Scientist: The target is a transcriptional regulator from Austwickia, possibly just one domain of it: MEEFNKLIHSPIRLKILALLAGTNQTTHAHLQEVLGISPQHLSKQLKLLSDKGLIVTFKARKEGGSETVVFATPRGLSEFKKHRATLLHILNSLDKSPR

The starting nanobody, numbered sequentially along its chain, is: QVQLVESGGGVVQTGDSLMLSCTVSGHISSNSLLGWFRQTPRKQREFVAAIFYSDDSAIYGNSVKGRFTVSRDNAKNMVYLRMNSLKPEDTAVYFCAVLQNYAGRIITEESFDYWGQGTQVTVSS

Modelled complex:
């Protein structure tokens, strides 16, 4: 029985991990833009993922200041892929209803 | 305790390649990052690259992405930084560093628990 990952199954956290699975890395600023949420709200969501070891965040120095870069960890990608597989199984079971 | 020793630095020309090595001794947890930083006299220490101990996946700083590759040889307890297409701005002291247990942390240079003494790379124009 596939386990449903309640941490990942949130509108915001699912989108964060899906983006990282496709792009490898992103920035806090880019996530704010894509998700349309406040910086404080995003930081809380990233904290939840980071506390479970699903992402890491770096404060990277650059000319003119710093930026916060976000990466998925190996566990984060693995747990996301498992969650995606569980969702697909649920949807496929519903699609196979007899007529 | 973890001890780190860098080697492989030197003087090279613009466009050259160079490979740095870091010998890692001591216990490394599965949730560790093994990283490379660099420093010039007039700038703060800059993140270069890191590798996840658990599966050897890698992350890179923007200034080196596409030119540098971090890798690891687990049997030899070695971390490598292969630097291609070197530029004068890559001139720096390069440090190997380890962060034990990255979960729940905002990562800066201060987050890394262990540091080597560094190896000088000089890129001539």
């Amino acid at each position: 029985m596939e386990e449903f990952n309640k941490l990942i199954h949130s509108p915001i956290r699912l989108k964060i991990l899906a983006l990282l699975a496709g792009t490898n890395q992103t920035t806090h600023a880019h996530l704010q833009e894509v998700l349309g949420i406040s910086p404080q709200h995003l930081s809380k969501q990233l904290k939840l993922l980071s506390d479970k070891g699903l992402i890491v965040t770096f404060k990277a120095r650059k000319e003119g200041g710093s930026e916060t870069v976000v990466f998925a960890t190996p566990r984060g990608l693995s747990e996301f892929k498992k969650h995606r597989a569980t969702l697909l199984h649920i949807l496929n079971s519903l699609d196979k209803s007899p007529r | 305790q973890v001890q780190l020793v860098e080697s492989g630095g030197g003087v090279v020309q613009t466009g050259d390649s160079l490979m740095l090595s870091c010998t890692v001794s001591g216990h490394i947890s599965s949730n560790s990052l093994l990283g490379w930083f660099r420093q010039t006299p007039r700038k703060q220490r800059e993140f270069v690259a890191a590798i996840f101990y658990s599966d050897d996946s890698a992350i890179y700083g923007n200034s080196v992405k596409g030119r540098f590759t971090v890798s690891r040889d687990n049997a030899k307890n070695m971390v490598y930084l292969r630097m291609n297409s070197l530029k004068p701005e890559d001139t720096a002291v390069y440090f190997c560093a380890v962060l034990q247990n990255y979960a729940g942390r905002i990562i800066t240079e201060e987050s890394f628990d262990y540091w080597g003494q560094g190896t000088q790379v000089t890129v001539s124009s």

Colleague: Everything said here about structures and binding is computed rather than measured.

Scientist: In the binder's CDR2, Phe52 rests against target Thr73 and Pro74. Is F52Y predicted to improve on the starting design?

Colleague: No, they are roughly equal, so the start remains our reference. Tyrosine keeps that packing and hydrogen-bonds to the backbone of target Ala72, without clear benefit.

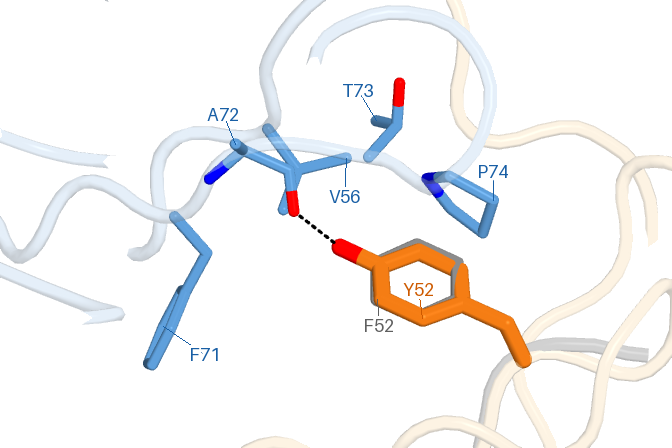
F52Y beside target Ala72, Thr73 and Pro74, with the old side chain gray, the new one orange and the target blue. The close-ups each come from a single predicted structure, whose polar contacts are dashed; some don't hold up in repeat predictions, and the text doesn't count them.

Scientist: Binder Leu33 in CDR1 lies on target Phe58, while Arg105 in CDR3 grazes target Ser50 and Thr57. Is L33N/R105S likely to reinforce the interaction?

Colleague: No, likely severely undermined. No reliable binding arrangement emerges. Polar asparagine may suit Phe58 poorly, but either substitution could be responsible.

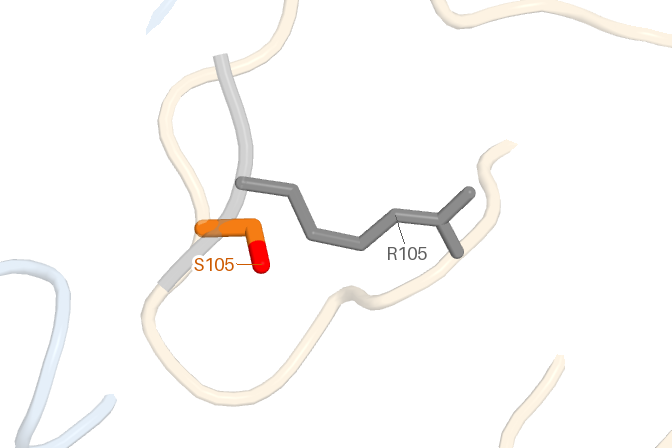
R105S, with no target residue near enough to draw.

Scientist: Binder Tyr102 in CDR3 contacts target Val56 and Thr73. After Y102N, does predicted binding go down?

Colleague: Yes, sharply. Asparagine makes no lasting contact, probably because it lacks the ring's reach and broad surface.

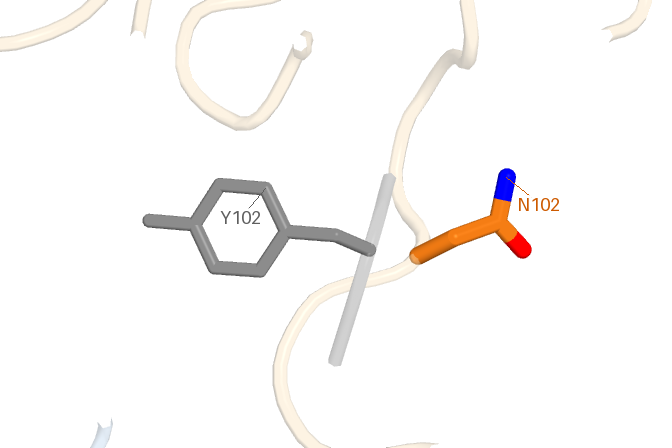
Y102N, with the old binder overlaid on the new pose and no target residue within drawing range.

Scientist: Binder Ile59 in CDR2 meets target Phe58 and Phe71. Is I59L a predicted improvement?

Colleague: No, about equal, and the reference stays. Leucine meets the same rings, which seem to accept either hydrophobic shape.

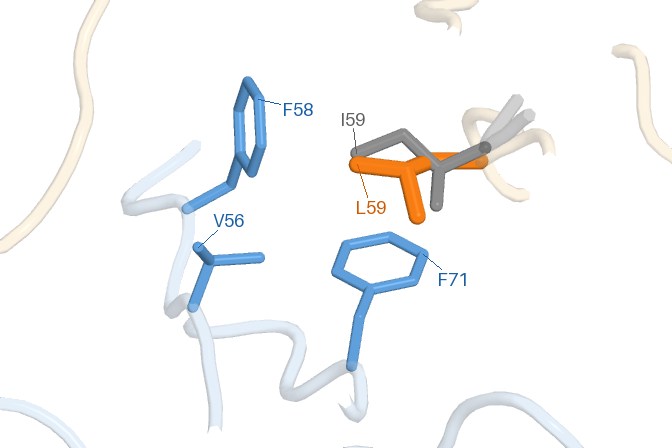
I59L beside target Val56, Phe58 and Phe71.

Scientist: In CDR3, binder Ile107 packs against target Val56 and Phe58 and forms backbone hydrogen bonds with target Thr57 and Lys59. Its neighbor Thr108 brushes Lys59. Is I107G/T108S likely to strengthen the interaction?

Colleague: Yes, likely strengthened, and this becomes the reference. Both new residues only skim the target, but the binder shifts. Target Arg61 trades binder Gln44 for a salt bridge with framework Glu46, though it also approaches the like-charged binder Arg38. Smaller side chains may allow this repositioning; neither substitution can be credited alone.

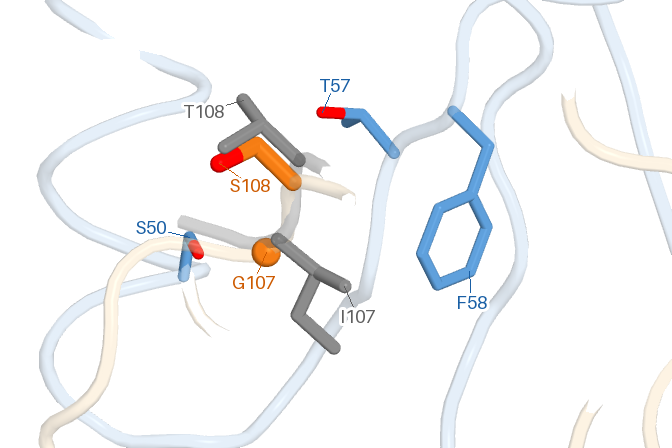
I107G/T108S near target Ser50, Thr57 and Phe58, with the old binder overlaid on the new pose.

Scientist: Binder Asp55 in CDR2 sits against target Pro74. Does modelled binding fall with D55R?

Colleague: Yes, steeply. Arginine still reaches Pro74, but the binder moves, losing the Glu46 salt bridge and the backbone bond from its Phe47 to target Lys59. The added length or reversed charge may disturb its seating.

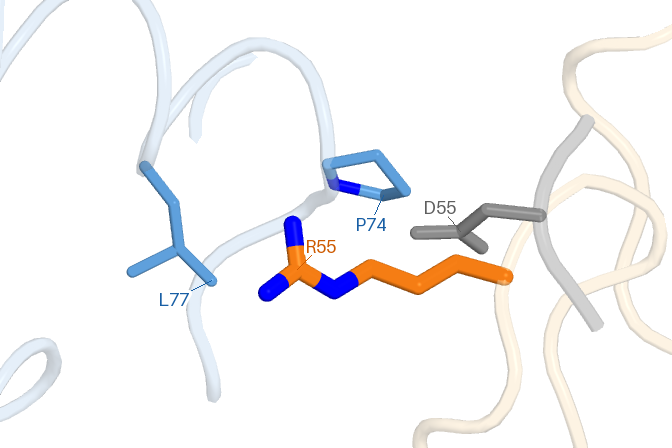
D55R beside target Pro74 and Leu77.

Scientist: Binder Gly107 lightly touches target Thr57. Is G107P predicted to beat the reference?

Colleague: No, it is a step backward. Proline packs against target Val56, but binder Arg105 loses its backbone bond to target Ser50. The rigid ring may restrict the loop.

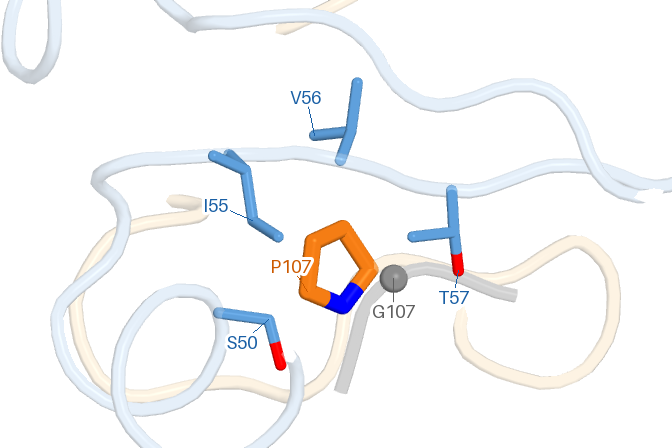
G107P among target Ser50, Ile55, Val56 and Thr57.

Scientist: At that same glycine, is G107Y likely to reinforce the interaction?

Colleague: No, likely weakened. Tyrosine lies along target Val56, Thr57 and Phe58, with a backbone bond to Thr57. However, binder Phe37 leaves Phe58, and binder Phe47 loses its bond to target Lys59. Bulk here seems to cost contacts elsewhere.

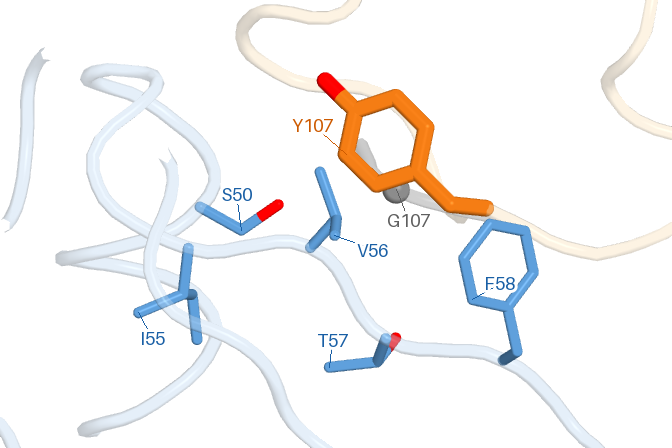
G107Y near target Ser50, Val56, Thr57 and Phe58.

Scientist: Back at binder Asp55, beside target Pro74, does D55V lower predicted binding?

Colleague: Yes, it drops. Valine keeps the Pro74 contact, yet the binder shifts and again loses the Glu46 salt bridge. With arginine also unfavorable, aspartate may help position the binder, though its contacts don't show how.

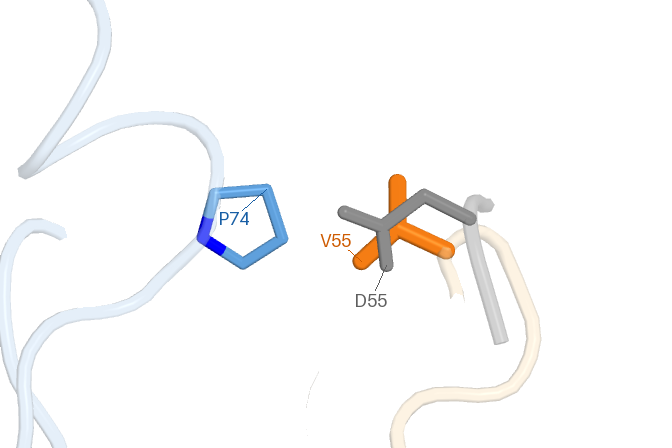
D55V beside target Pro74.

Scientist: Binder Leu33 rests on target Phe58. Is L33I an improvement in the predictions?

Colleague: Yes, and it is the new reference. Isoleucine merely grazes target Val56, and binder Arg105 loses its bond to target Ser50, so the contacts don't explain the gain.

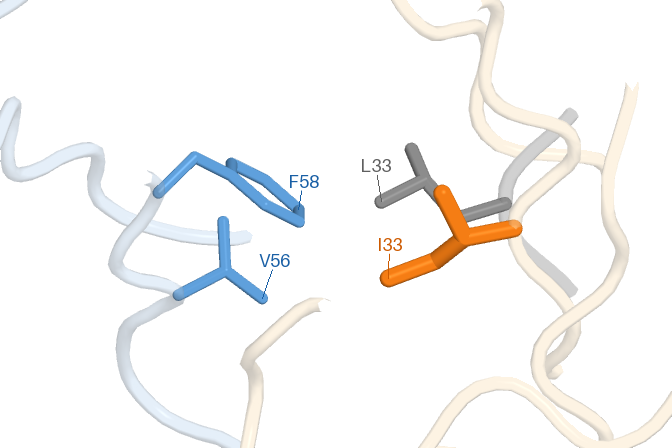
L33I near target Val56 and Phe58.

Scientist: Binder Ile106 in CDR3 skims target Lys47, Ser50 and Asp51. Is I106T expected to reinforce binding?

Colleague: No, it is expected to weaken it. Threonine brushes target Thr57 instead. Some contacts form elsewhere, but hydrogen bonds from binder Lys65, Glu89 and Glu109 to target Gln25, Arg61 and Lys59, respectively, disappear, which may account for the decline.

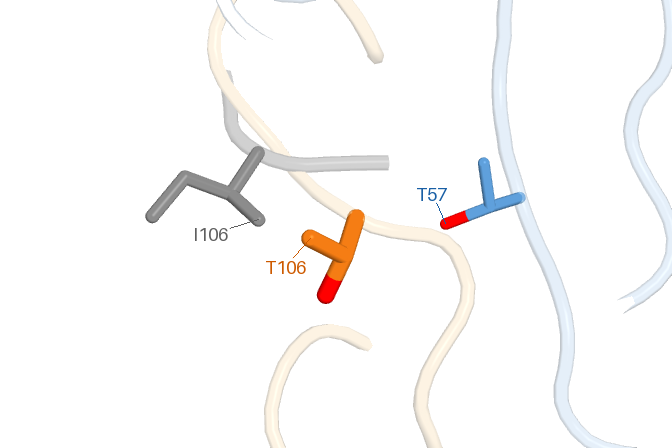
I106T near target Thr57, with the old binder overlaid on the new pose.

Scientist: Binder Tyr102 now lies against target Gly53, Thr73 and Arg75. Does computed binding go down with Y102A?

Colleague: Yes, a long way. Alanine holds no consistent contact, and the binder shifts, losing bonds to target Gln25 and Thr57. As with asparagine, the missing ring is the likely cause.

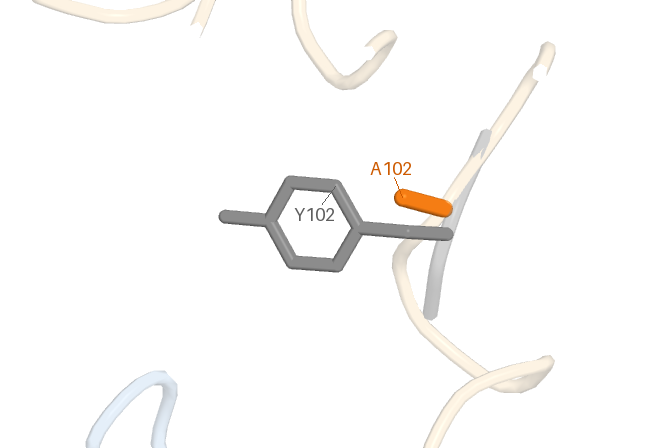
Y102A, with the old binder overlaid on the new pose and no target residue close enough to show.

Scientist: Binder Phe52 contacts target Thr73 and Pro74, and binder Arg105 grazes target Ser50 and Asp51. Is F52H/R105N predicted to be better?

Colleague: No, far worse, with no dependable pose. Histidine's smaller, more polar ring may fit poorly, but the earlier pair that replaced Arg105 also fared badly, so the cause is unresolved.

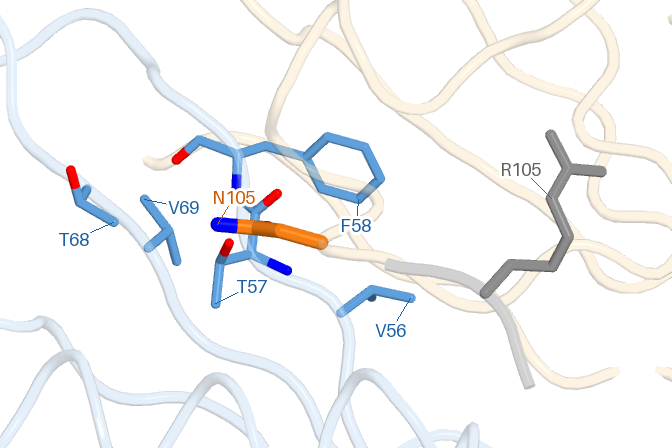
R105N overlaid on the earlier design's pose, near target Val56, Thr57, Phe58 and Val69.

Scientist: Binder Ile59 now leans on target Phe71. Is I59T likely to strengthen the interaction?

Colleague: No, likely much weakened. Threonine touches target Phe58 and Phe71 and hydrogen-bonds to target Gln25, but the binder shifts, and its Asn62 and Lys65 lose their own bonds to Gln25. Since leucine was tolerated, this site probably prefers a larger, nonpolar side chain.

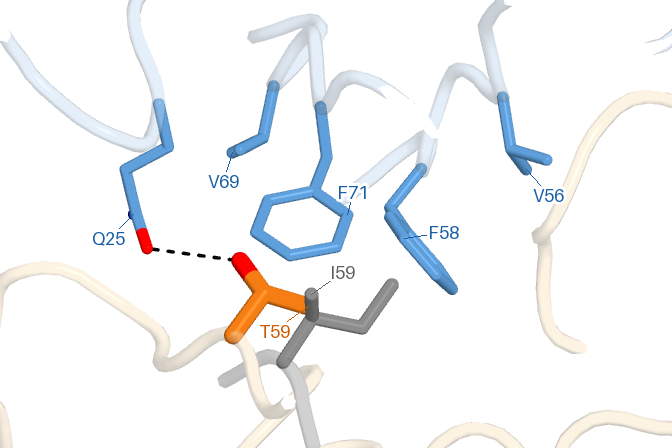
I59T among target Gln25, Phe58 and Phe71.

Scientist: Binder Gly104 in CDR3 lightly touches target Asp51, Lys52 and Gly53. Does predicted binding decline after G104T?

Colleague: No, it rises instead, making this the reference. Threonine only brushes Asp51, so contacts offer little explanation. It may steady the loop, being less flexible than glycine.

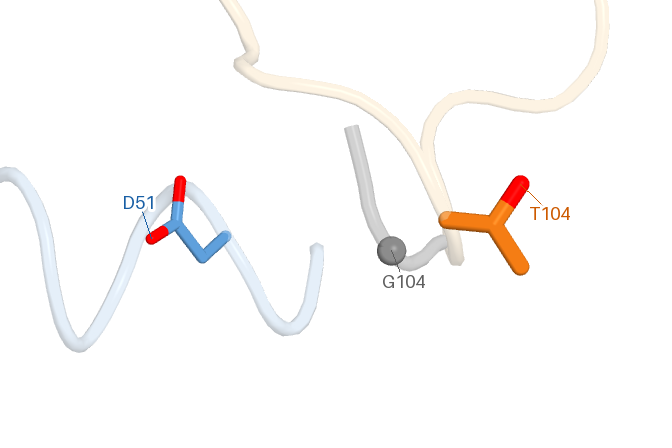
G104T beside target Asp51.

Scientist: Binder Phe52 still sits on target Thr73 and Pro74. Is F52L a predicted improvement?

Colleague: No, a large step backward, with no trustworthy pose. Tyrosine was tolerated earlier, which suggests that this surface needs a flat aromatic ring as well as hydrophobicity.

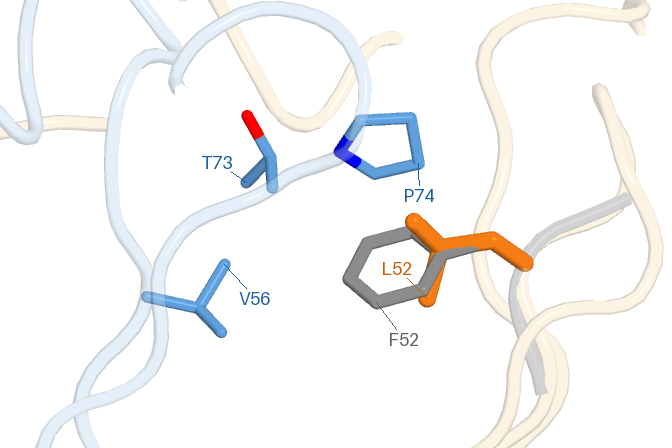
F52L overlaid on the earlier design's pose, near target Val56, Thr73 and Pro74.

Scientist: Binder Gly107 now hydrogen-bonds through its backbone to target Ser50 and Thr57. Changing it along with that phenylalanine, is F52Y/G107L likely to reinforce binding?

Colleague: No, likely badly undermined, and the binder cannot be placed with confidence. Leucine is the likelier cause, given proline and tyrosine at 107, but F52Y was neutral only on the starting design and could contribute here.

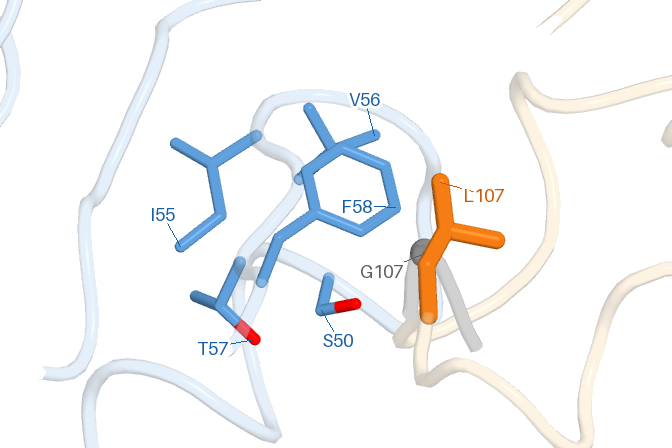
G107L overlaid on the earlier design's pose, near target Ser50, Val56, Thr57 and Phe58.

Scientist: Binder Ser54 in CDR2 just reaches target Pro74. Does S54G reduce modelled binding?

Colleague: Yes, greatly. Glycine keeps no stable contact, while binder Tyr102 comes off target Arg75 and binder Glu109 off target Phe58. Serine may matter mainly by holding CDR2 in shape.

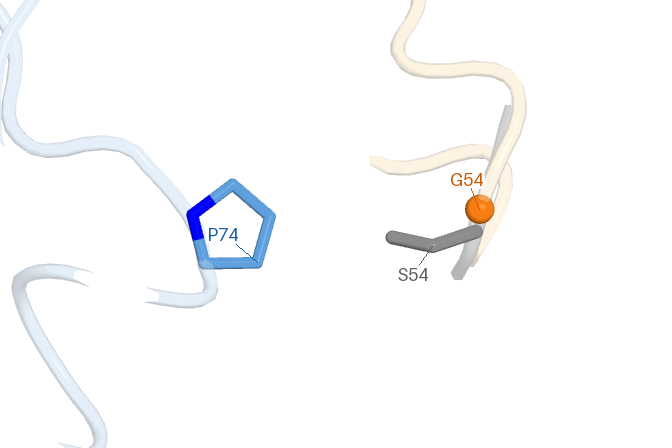
S54G near target Pro74.

Scientist: Binder Ile106 still skims target Lys47, Ser50 and Asp51. Is I106S predicted to improve on the reference?

Colleague: No, roughly equal, so isoleucine stays. Serine hydrogen-bonds to Ser50 and Asp51, perhaps offset by binder Glu109 losing its packing against target Phe58. Threonine did not form those bonds, so polarity alone seems insufficient.

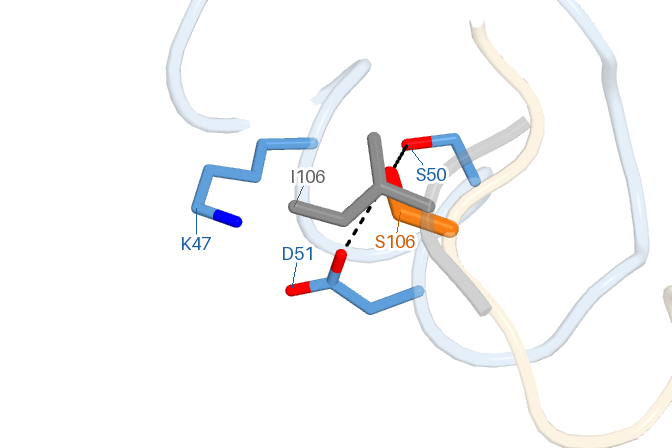
I106S beside target Lys47, Ser50 and Asp51.

Scientist: Which design comes out best overall?

Colleague: The one carrying L33I/G104T/I107G/T108S. It has a confidently modelled interface and is predicted to bind far better than the start: QVQLVESGGGVVQTGDSLMLSCTVSGHISSNSILGWFRQTPRKQREFVAAIFYSDDSAIYGNSVKGRFTVSRDNAKNMVYLRMNSLKPEDTAVYFCAVLQNYATRIGSEESFDYWGQGTQVTVSS

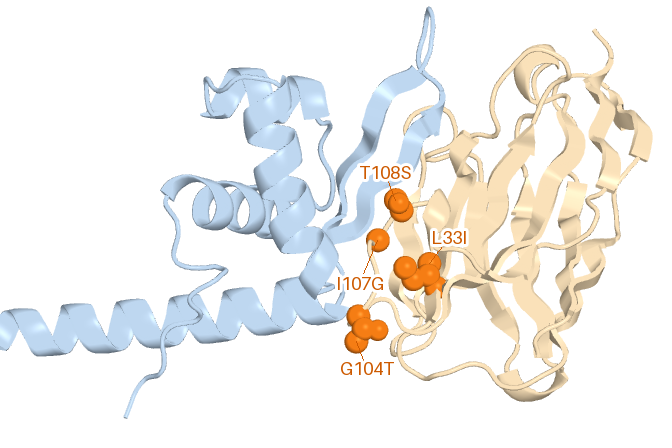
The final complex, with the target pale blue, the binder pale orange and side chains that differ from the start as orange spheres.

Scientist: What does this target want from a binder?

Colleague: The predictions favor hydrophobic cover for its strand residues Phe58 and Phe71. Binder Phe37, Phe47 and Phe112 gather on Phe58, while Phe47 and Ile59 meet Phe71. They also favor aromatic rings at binder positions 52 and 102, against the target's stretch from Thr73 to Arg75.

The framework supplies much of the polar contact. Binder Glu46 pairs with target Arg61, and binder Tyr60, Asn62 and Lys65 hydrogen-bond to target Gln25. Backbone bonds join binder Phe47 to target Lys59 and binder Gly107 to target Thr57.

Within the loops, the predictions favor glycine at 107, Ile33 and Thr104, and keeping Ser54 and Asp55 despite their modest contacts. They disfavor removing the ring at 52 or 102, adding bulk or proline at 107, and placing threonine at 59 or 106. A new local contact is often not enough when the rest of the interface loosens.